# Editing an antibody Fv against a Fusobacterium head decoration protein

The target is a head decoration protein from Fusobacterium: MNLVKNVATYDTKVLKISGPLGKNFTLKSGEKTIQAGQLLSYDKETGKLVKYAKDTKLAFTIALEDADATSGDVPVLVAVPGTVFNSAEVKGADLESDFNVVKELWENGIILEEVK

The starting Fv, numbered sequentially along each chain: VH: EVQLQESGPSLVKPSQTLSLTCSVTGDSVSDHGWSWIRKFPGNKLEYMGYIVIIGGTVYHPSLKSRISITRDTSKNQHYLQLSSVTTEDTATYYCANRSGEYWGEGTLVTVSA VL: DIVLTQSPATLSVTPGDSVSLSCRASQSVSLLFHWYQQKSHESPRLLIKYASESVSGIPSRFSGSGSGTDFTLSINSVETEDFGMYFCQQLLRQPLTFGGGTKLEIK

In silico complex, binder last:
Amino acid sequence: MNLVKNVATYDTKVLKISGPLGKNFTLKSGEKTIQAGQLLSYDKETGKLVKYAKDTKLAFTIALEDADATSGDVPVLVAVPGTVFNSAEVKGADLESDFNVVKELWENGIILEEVK
Amino acid sequence: EVQLQESGPSLVKPSQTLSLTCSVTGDSVSDHGWSWIRKFPGNKLEYMGYIVIIGGTVYHPSLKSRISITRDTSKNQHYLQLSSVTTEDTATYYCANRSGEYWGEGTLVTVSA
Amino acid sequence: DIVLTQSPATLSVTPGDSVSLSCRASQSVSLLFHWYQQKSHESPRLLIKYASESVSGIPSRFSGSGSGTDFTLSINSVETEDFGMYFCQQLLRQPLTFGGGTKLEIK
């Protein structure tokens, strides 16, 4: 389904389907590069975001832009409660094998949906 | 064991603001998302809105201009405010955690002149 | 708004019968769907989460199935404590909506 839009809509990459603009959080130094769509977890001790890791961290939000924290903390725009995000553009997890990501994002008001 | 209890007025006049408190015991209010749901006469349930763990809120579109859901971690409570009430807001009001596993007992609020 | 239509509106049964309650959504909600029970003078009680997942403390005679638009709650061998109202809920789209309910009553 990801390549359906090669005409006018075929090559259109839809990340966020709907919802508020987003909010900047801090991506923790050492997380290296991330692409828009990267699943992120919240580190309660530092208040910063790290990459999601199945079975060790909870899915908290999704990056809405690319970022590079290789050499230090960087701001990154992320999805906020009320966001509907294209499930095909989620990176950092296999949603078919990890439905807990869907539930965890839902708890934070972020809905994953398939674009037709 | 998590327990929720609603408190507030049972009678409110039209045009006033309805204010309800949900007191939480057995867990921290900061560890969950919280919801308000109401049941109208005739058994119709309406999901009014919710607050998530980090404090963001999402409201029913028809209520968005007059609803506020907030919380106070020091008192372990969360709150509903609904402004400009009419008789159509008469309902039993429930607080619940967002997943629906824990519900308060519910409180009947009547809006009457 | 996603409309949830529950059927039947009332279901009269004898304890020991096995029954199925239907809920249909006006558009797909995937697996983002819960079932609740509400007995007289009680608060709603979560029975089934995410269409088919069990909830701690709920008897195993309750089960759920379906995805997308068609969902079923099954009660295998109804007990006298099961009488009351049953509501479905969709979790996908604001406003989050409930069905109109099915009343399970003694025959």

All structures and binding effects described here are predicted by computation, and none has been measured.

1. The first step is heavy V58L + light L32I + light L91Y. Heavy V58 rests on target P81, light L32 grazes target V102 and W106, and light L91 lies against W106 and hydrogen-bonds to it through its own backbone. With these edits, the predicted hold on the target loosens sharply, so the starting Fv remains the working design. The variant cannot be placed reliably. Tyrosine may crowd W106, but no single edit can be blamed.

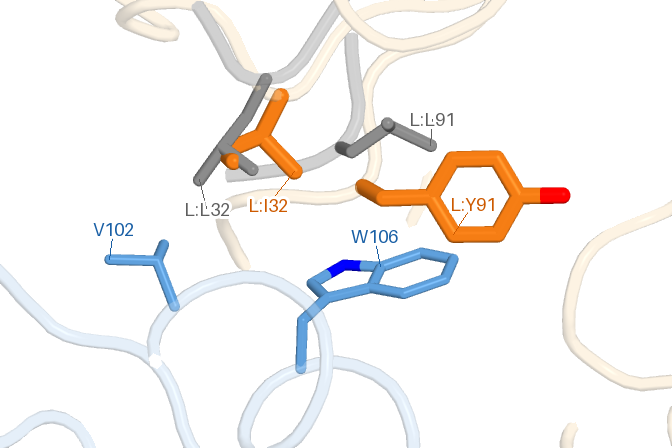
Light L91Y and L32I beside target V102 and W106, with old side chains gray, new ones orange and target residues blue. These views use one predicted model apiece and draw its polar contacts as dashes; the text follows the consensus of the predictions, so the two can differ.

2. Heavy I54P+V58L changes an isoleucine touching target F25 and F60 and the valine on target P81. The predicted result is a regression from the working design, which stands. Heavy P54 adds target Y42 to its neighbors and heavy L58 adds target G82, so the contacts do not explain the loss.

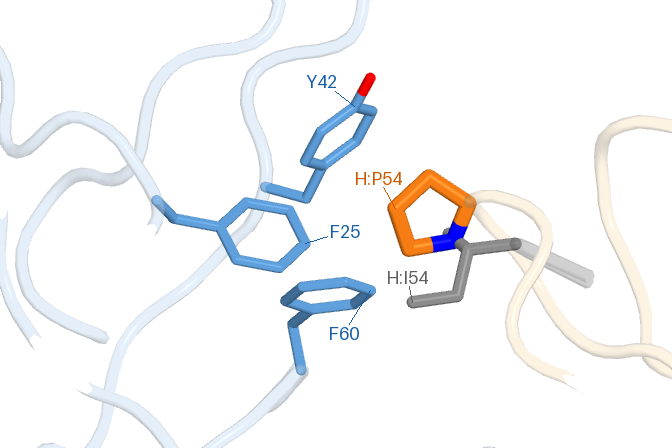
Heavy I54P with target F25, Y42 and F60.

3. Next is heavy S99R + light L32F + light L96E. Heavy S99 only brushes target W106 and E107, light L32 grazes target V102 and W106, and light L96 makes no lasting contact. Judged against the working design, the edits confer improved predicted binding and are carried forward. Heavy R99 forms a salt bridge with E107, which heavy R98 now also touches. Light F32 lies against target F99, V102 and W106, while light E96 just reaches W106. Charge pairing and fuller hydrophobic contact along this target helix probably help, though their shares cannot be separated.

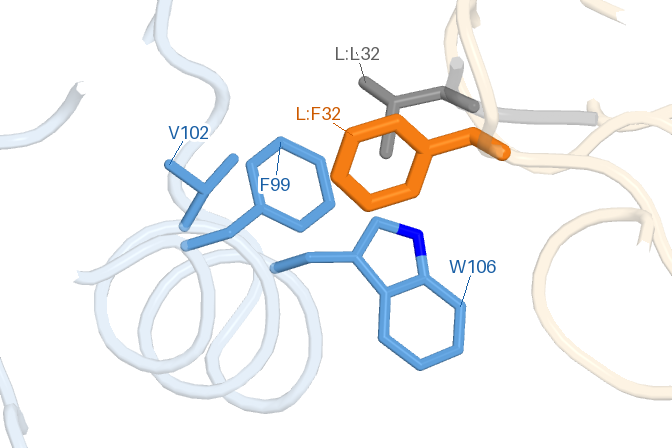
Light L32F with target F99, V102 and W106.

4. Heavy G56L+V58L enlarges two CDR-H2 residues near target P81, which the glycine skims and the valine rests on. The pair leaves the Fv a stronger predicted binder and enters the working design. Heavy L56 meets target K23, V80 and P81, and heavy L58 covers target P81 and G82. The leucines plausibly bury more of this surface. Since V58L also appears in two losing steps, G56L is the likelier contributor, although it is never tested alone.

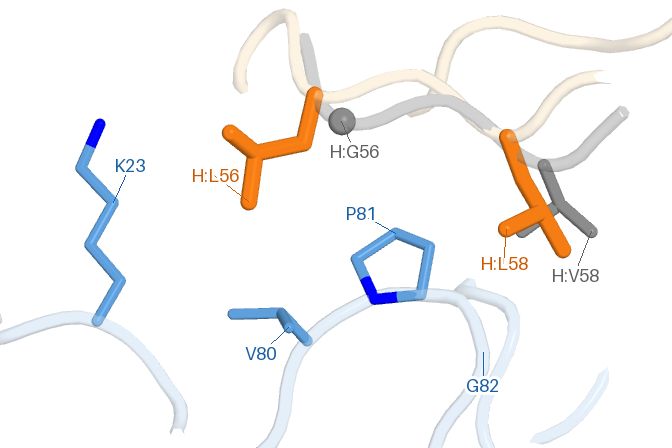
Heavy G56L and V58L with target K23, V80, P81 and G82.

5. Heavy D31Q+R98W removes two charges. Heavy D31 forms a salt bridge with target K44, while heavy R98 lies along target W106 and E107 and hydrogen-bonds to the W106 backbone. With these edits, the modelled hold loosens greatly, and both are dropped. No dependable binding geometry emerges, and the loss of either polar interaction could be responsible.

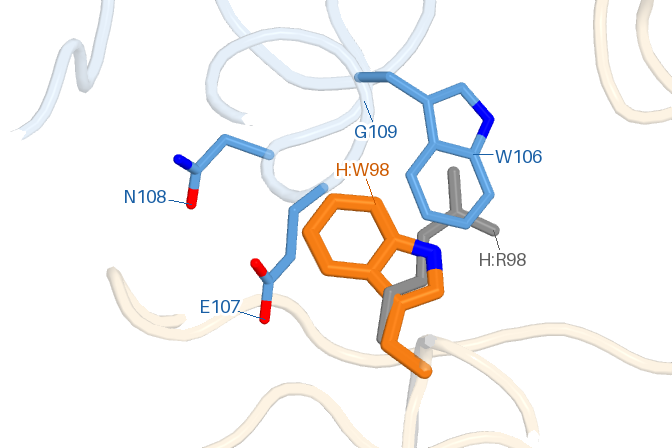
Heavy R98W, overlaid on the earlier design's pose, with target W106, E107, N108 and G109.

6. Heavy R98E + light L91Y replaces two residues that each touch and hydrogen-bond to target W106. The prediction is a large regression, and the working design is retained. The variant's position is too uncertain to assign contacts. Glutamate may be repelled by target E107, and the tyrosine may again be too bulky.

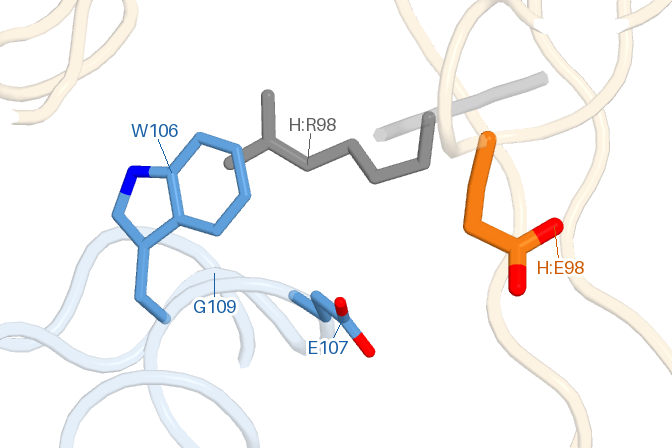
Heavy R98E with target W106, E107 and G109.

7. Heavy R98Y + light E96Q changes the arginine on target W106 and E107 and a glutamate at the edge of W106. Judged against the working design, the pair confers greatly diminished predicted binding and is discarded. Heavy Y98 keeps the arginine's contacts, including the hydrogen bond, and light Q96 still skims W106, but heavy Y50 loses target G109. With so much preserved, the arginine's positive charge near E107 may be what is missing.

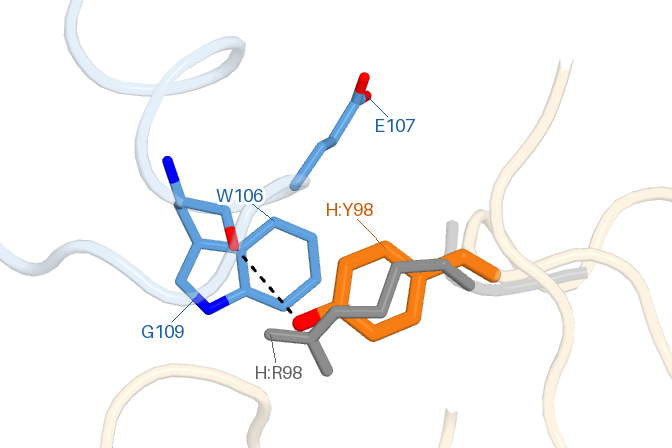
Heavy R98Y with target W106, E107 and G109.

8. Heavy S30D+D31E lies beside target K44, which the serine brushes and the aspartate holds in a salt bridge. The edits leave the Fv a roughly equal predicted binder, and the working design stays. Heavy E31 keeps the bridge and leans on K44, while heavy D30 makes no persistent contact. Either acidic side chain seems adequate at heavy position 31.

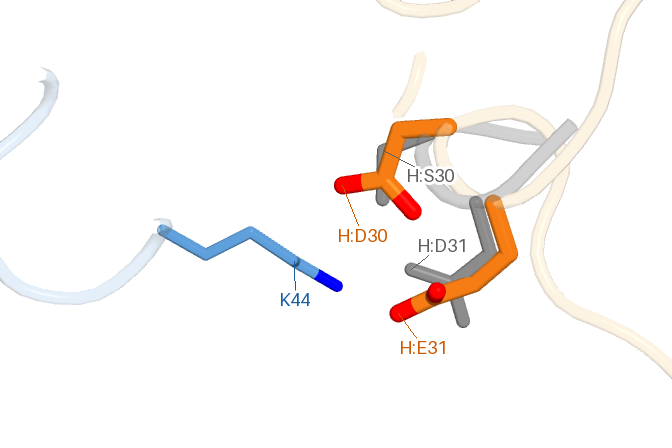
Heavy D31E and S30D with target K44.

9. Heavy Y50W + light L92G alters a tyrosine against target G109 and a leucine against target I111. With this pair, the computed hold loosens markedly, and neither edit is kept. Heavy W50 still meets G109, but light G92 scarcely reaches I111. Lost hydrophobic contact and a more flexible loop are plausible causes, though the tryptophan may also cost something.

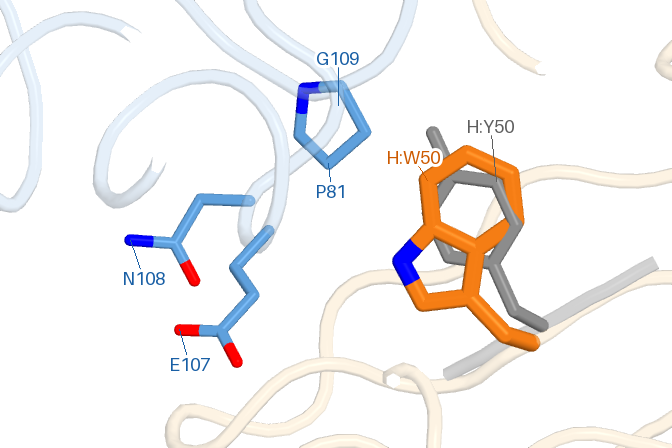
Heavy Y50W with target P81, E107, N108 and G109.

10. Heavy H32N+I54P changes a histidine with no stable target contact and an isoleucine that now touches target F25, Y42 and F60. The prediction is an improvement on the working design, and both edits are adopted. Heavy P54 keeps those aromatic neighbors, and heavy N32 stays off the target. Elsewhere, heavy R98 gains a hydrogen bond to the target E107 backbone, heavy D31 settles against target K44, and heavy Y50 reaches target P81. Heavy V52 leaves P81, and heavy L56 leaves target K23 and V80. The loops appear to reseat. Given step 2, any benefit of proline probably depends on the surrounding sequence, or else the gain comes from H32N.

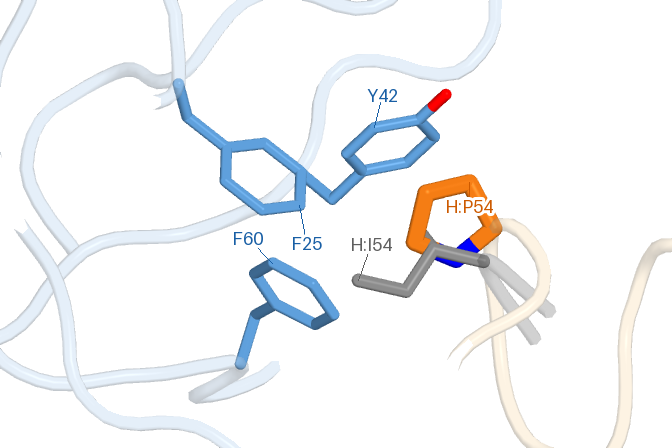
Heavy I54P with target F25, Y42 and F60.

11. Heavy P54Y + light F32Y replaces the proline on target F25, Y42 and F60 and the phenylalanine on target V102 and W106. The pair leaves the Fv a weaker predicted binder and is set aside. Heavy Y54 trades Y42 for target P81, and light Y32 adds target I111. Several shifts from step 10 reverse, and heavy I53 loses Y42. The large ring may displace CDR-H2, or the hydroxyl of light Y32 may fit its nonpolar surroundings poorly.

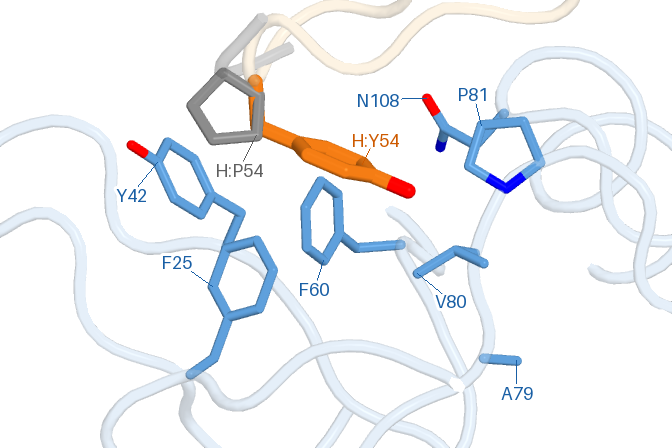
Heavy P54Y with target F25, Y42, F60, P81 and nearby residues.

12. Heavy R99K + light L92Y changes the arginine paired with target E107 and the leucine on target I111. With these edits, the predicted hold is essentially unchanged, and neither is taken up. Heavy K99 preserves the salt bridge and light Y92 still covers I111, suggesting that charge at the first site and bulk at the second matter more than exact identity.

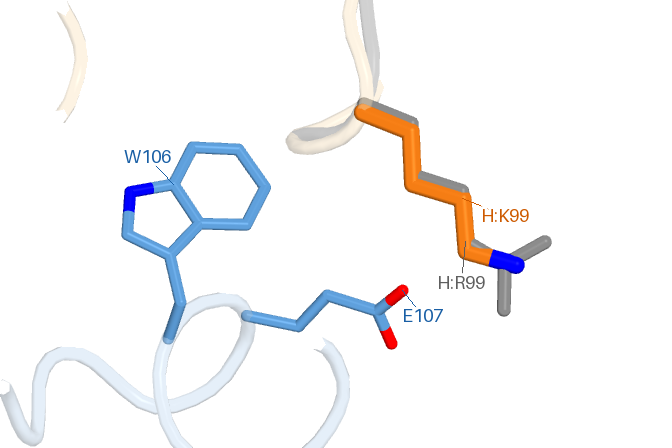
Heavy R99K with target W106 and E107.

13. Heavy L58M+R98P replaces the leucine over target P81 and G82 and the arginine hydrogen-bonded to the backbone of target W106 and E107. The computed result is a severe regression, so the working design stands. No trustworthy complex is obtained. Proline, which cannot donate hydrogen bonds and may distort CDR-H3, is a likelier cause than the conservative methionine.

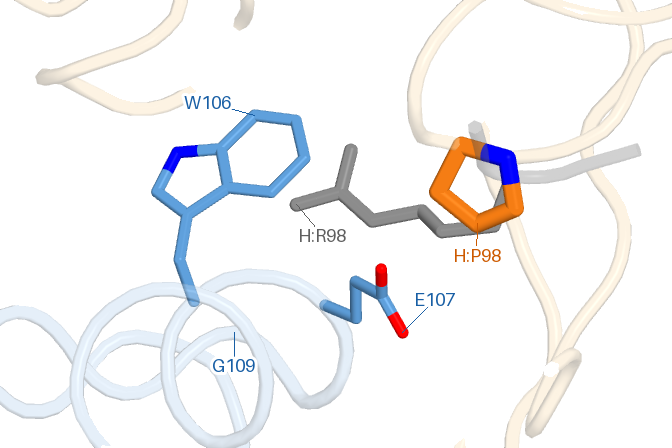
Heavy R98P with target W106, E107 and G109.

14. Heavy R98I+R99K changes both CDR-H3 arginines, the first bonded to the backbone of target W106 and E107, the second paired with the E107 side chain. Judged against the working design, the edits confer much poorer predicted binding and are rejected. Heavy K99 keeps its salt bridge, but heavy I98 loses the hydrogen bonds and hardly reaches either residue. Because lysine is tolerated in step 12, the evidence points to R98I.

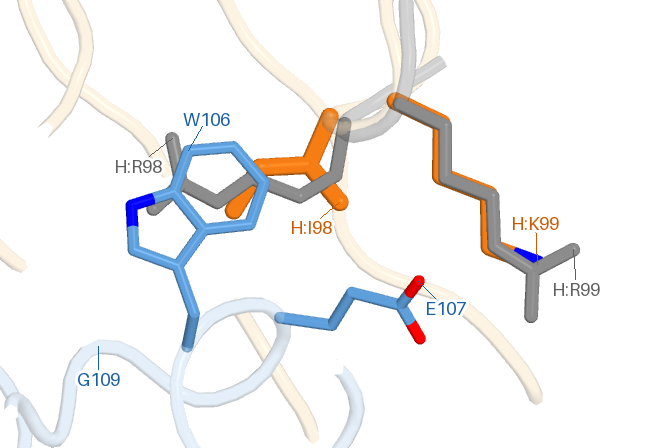
Heavy R98I and R99K with target W106, E107 and G109.

15. Heavy L58N + light F32W alters the leucine on target P81 and G82 and the phenylalanine on target V102 and W106. The edits leave the Fv about as good a predicted binder and are not carried forward. Heavy N58 retains only P81, light W32 keeps the same partners, and heavy D31 sits less closely against target K44. Both sites seem tolerant, unless opposing effects cancel.

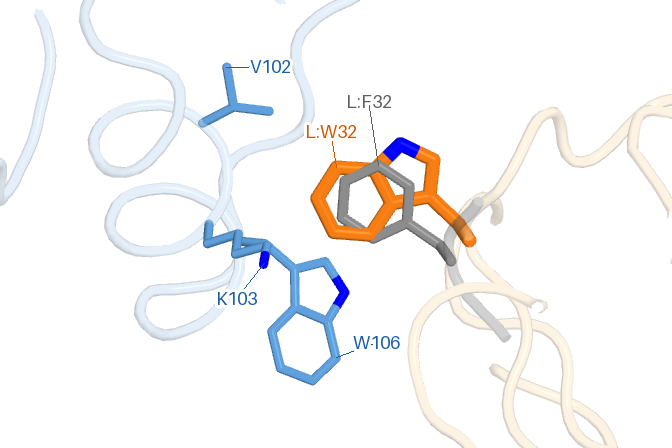
Light F32W with target V102, K103 and W106.

16. Heavy Y50W + heavy R99I + light L92I changes the residues that meet target P81, E107 and I111, respectively. With these edits, the predicted hold loosens, and the working design is kept. Heavy W50 spreads onto target N108 and G109, and light I92 retains I111, but heavy I99 exchanges the salt bridge for contact with target W106. Heavy L56 gains target F60, while heavy D31 and V52 ease away from target K44 and N108. The lost bridge is a likely cause, although Y50W also features in the loss at step 9.

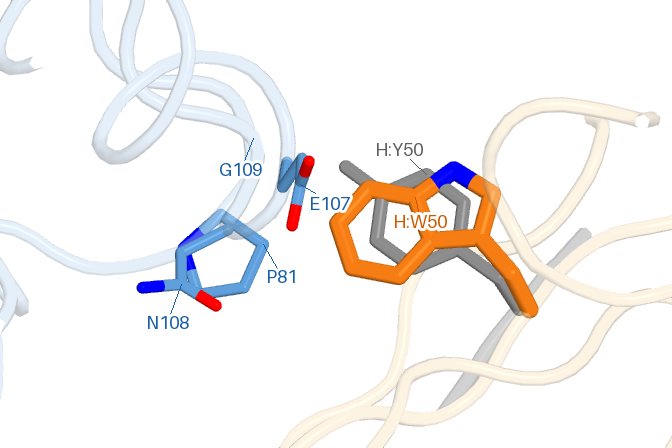
Heavy Y50W with target P81, E107, N108 and G109.

The best design comes from step 10 and is predicted to bind far better than the start, with a confidently modelled interface. It carries heavy H32N+I54P+G56L+V58L+S99R and light L32F+L96E.

Its sequence: VH: EVQLQESGPSLVKPSQTLSLTCSVTGDSVSDNGWSWIRKFPGNKLEYMGYIVIPGLTLYHPSLKSRISITRDTSKNQHYLQLSSVTTEDTATYYCANRRGEYWGEGTLVTVSA VL: DIVLTQSPATLSVTPGDSVSLSCRASQSVSLFFHWYQQKSHESPRLLIKYASESVSGIPSRFSGSGSGTDFTLSINSVETEDFGMYFCQQLLRQPETFGGGTKLEIK

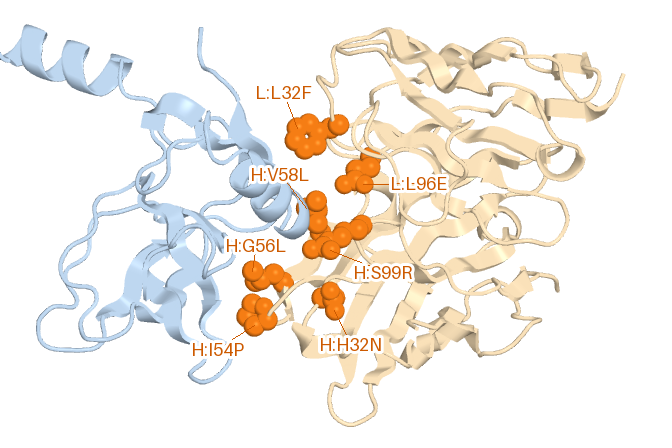
The final complex, with the target pale blue, the binder pale orange and side chains that differ from the start as orange spheres.

The predictions favor a binder centered on the target helix bearing W106 and E107. They favor arginine at heavy 98 to bond to its backbone, arginine or lysine at heavy 99 to pair with E107, an aromatic ring such as phenylalanine or tryptophan at light 32, and leucine at light 91 against W106. Light Y50 and E53 meet target K103, and light R93 pairs with target E113, but these positions are untested.

Around that center, the favored design sets compact nonpolar residues, heavy I53 and P54, against the aromatic patch of target F25, Y42 and F60, and leucines at heavy 56 and 58 over target P81. It keeps an acid at heavy 31 for target K44 and a sizable side chain at light 92 for target I111.

Above all, the predictions discourage replacing heavy R98. They also disfavor designs with tyrosine at light 91 or heavy 54, glycine at light 92, tryptophan at heavy 50 or isoleucine at heavy 99, though each of these is seen only alongside other edits.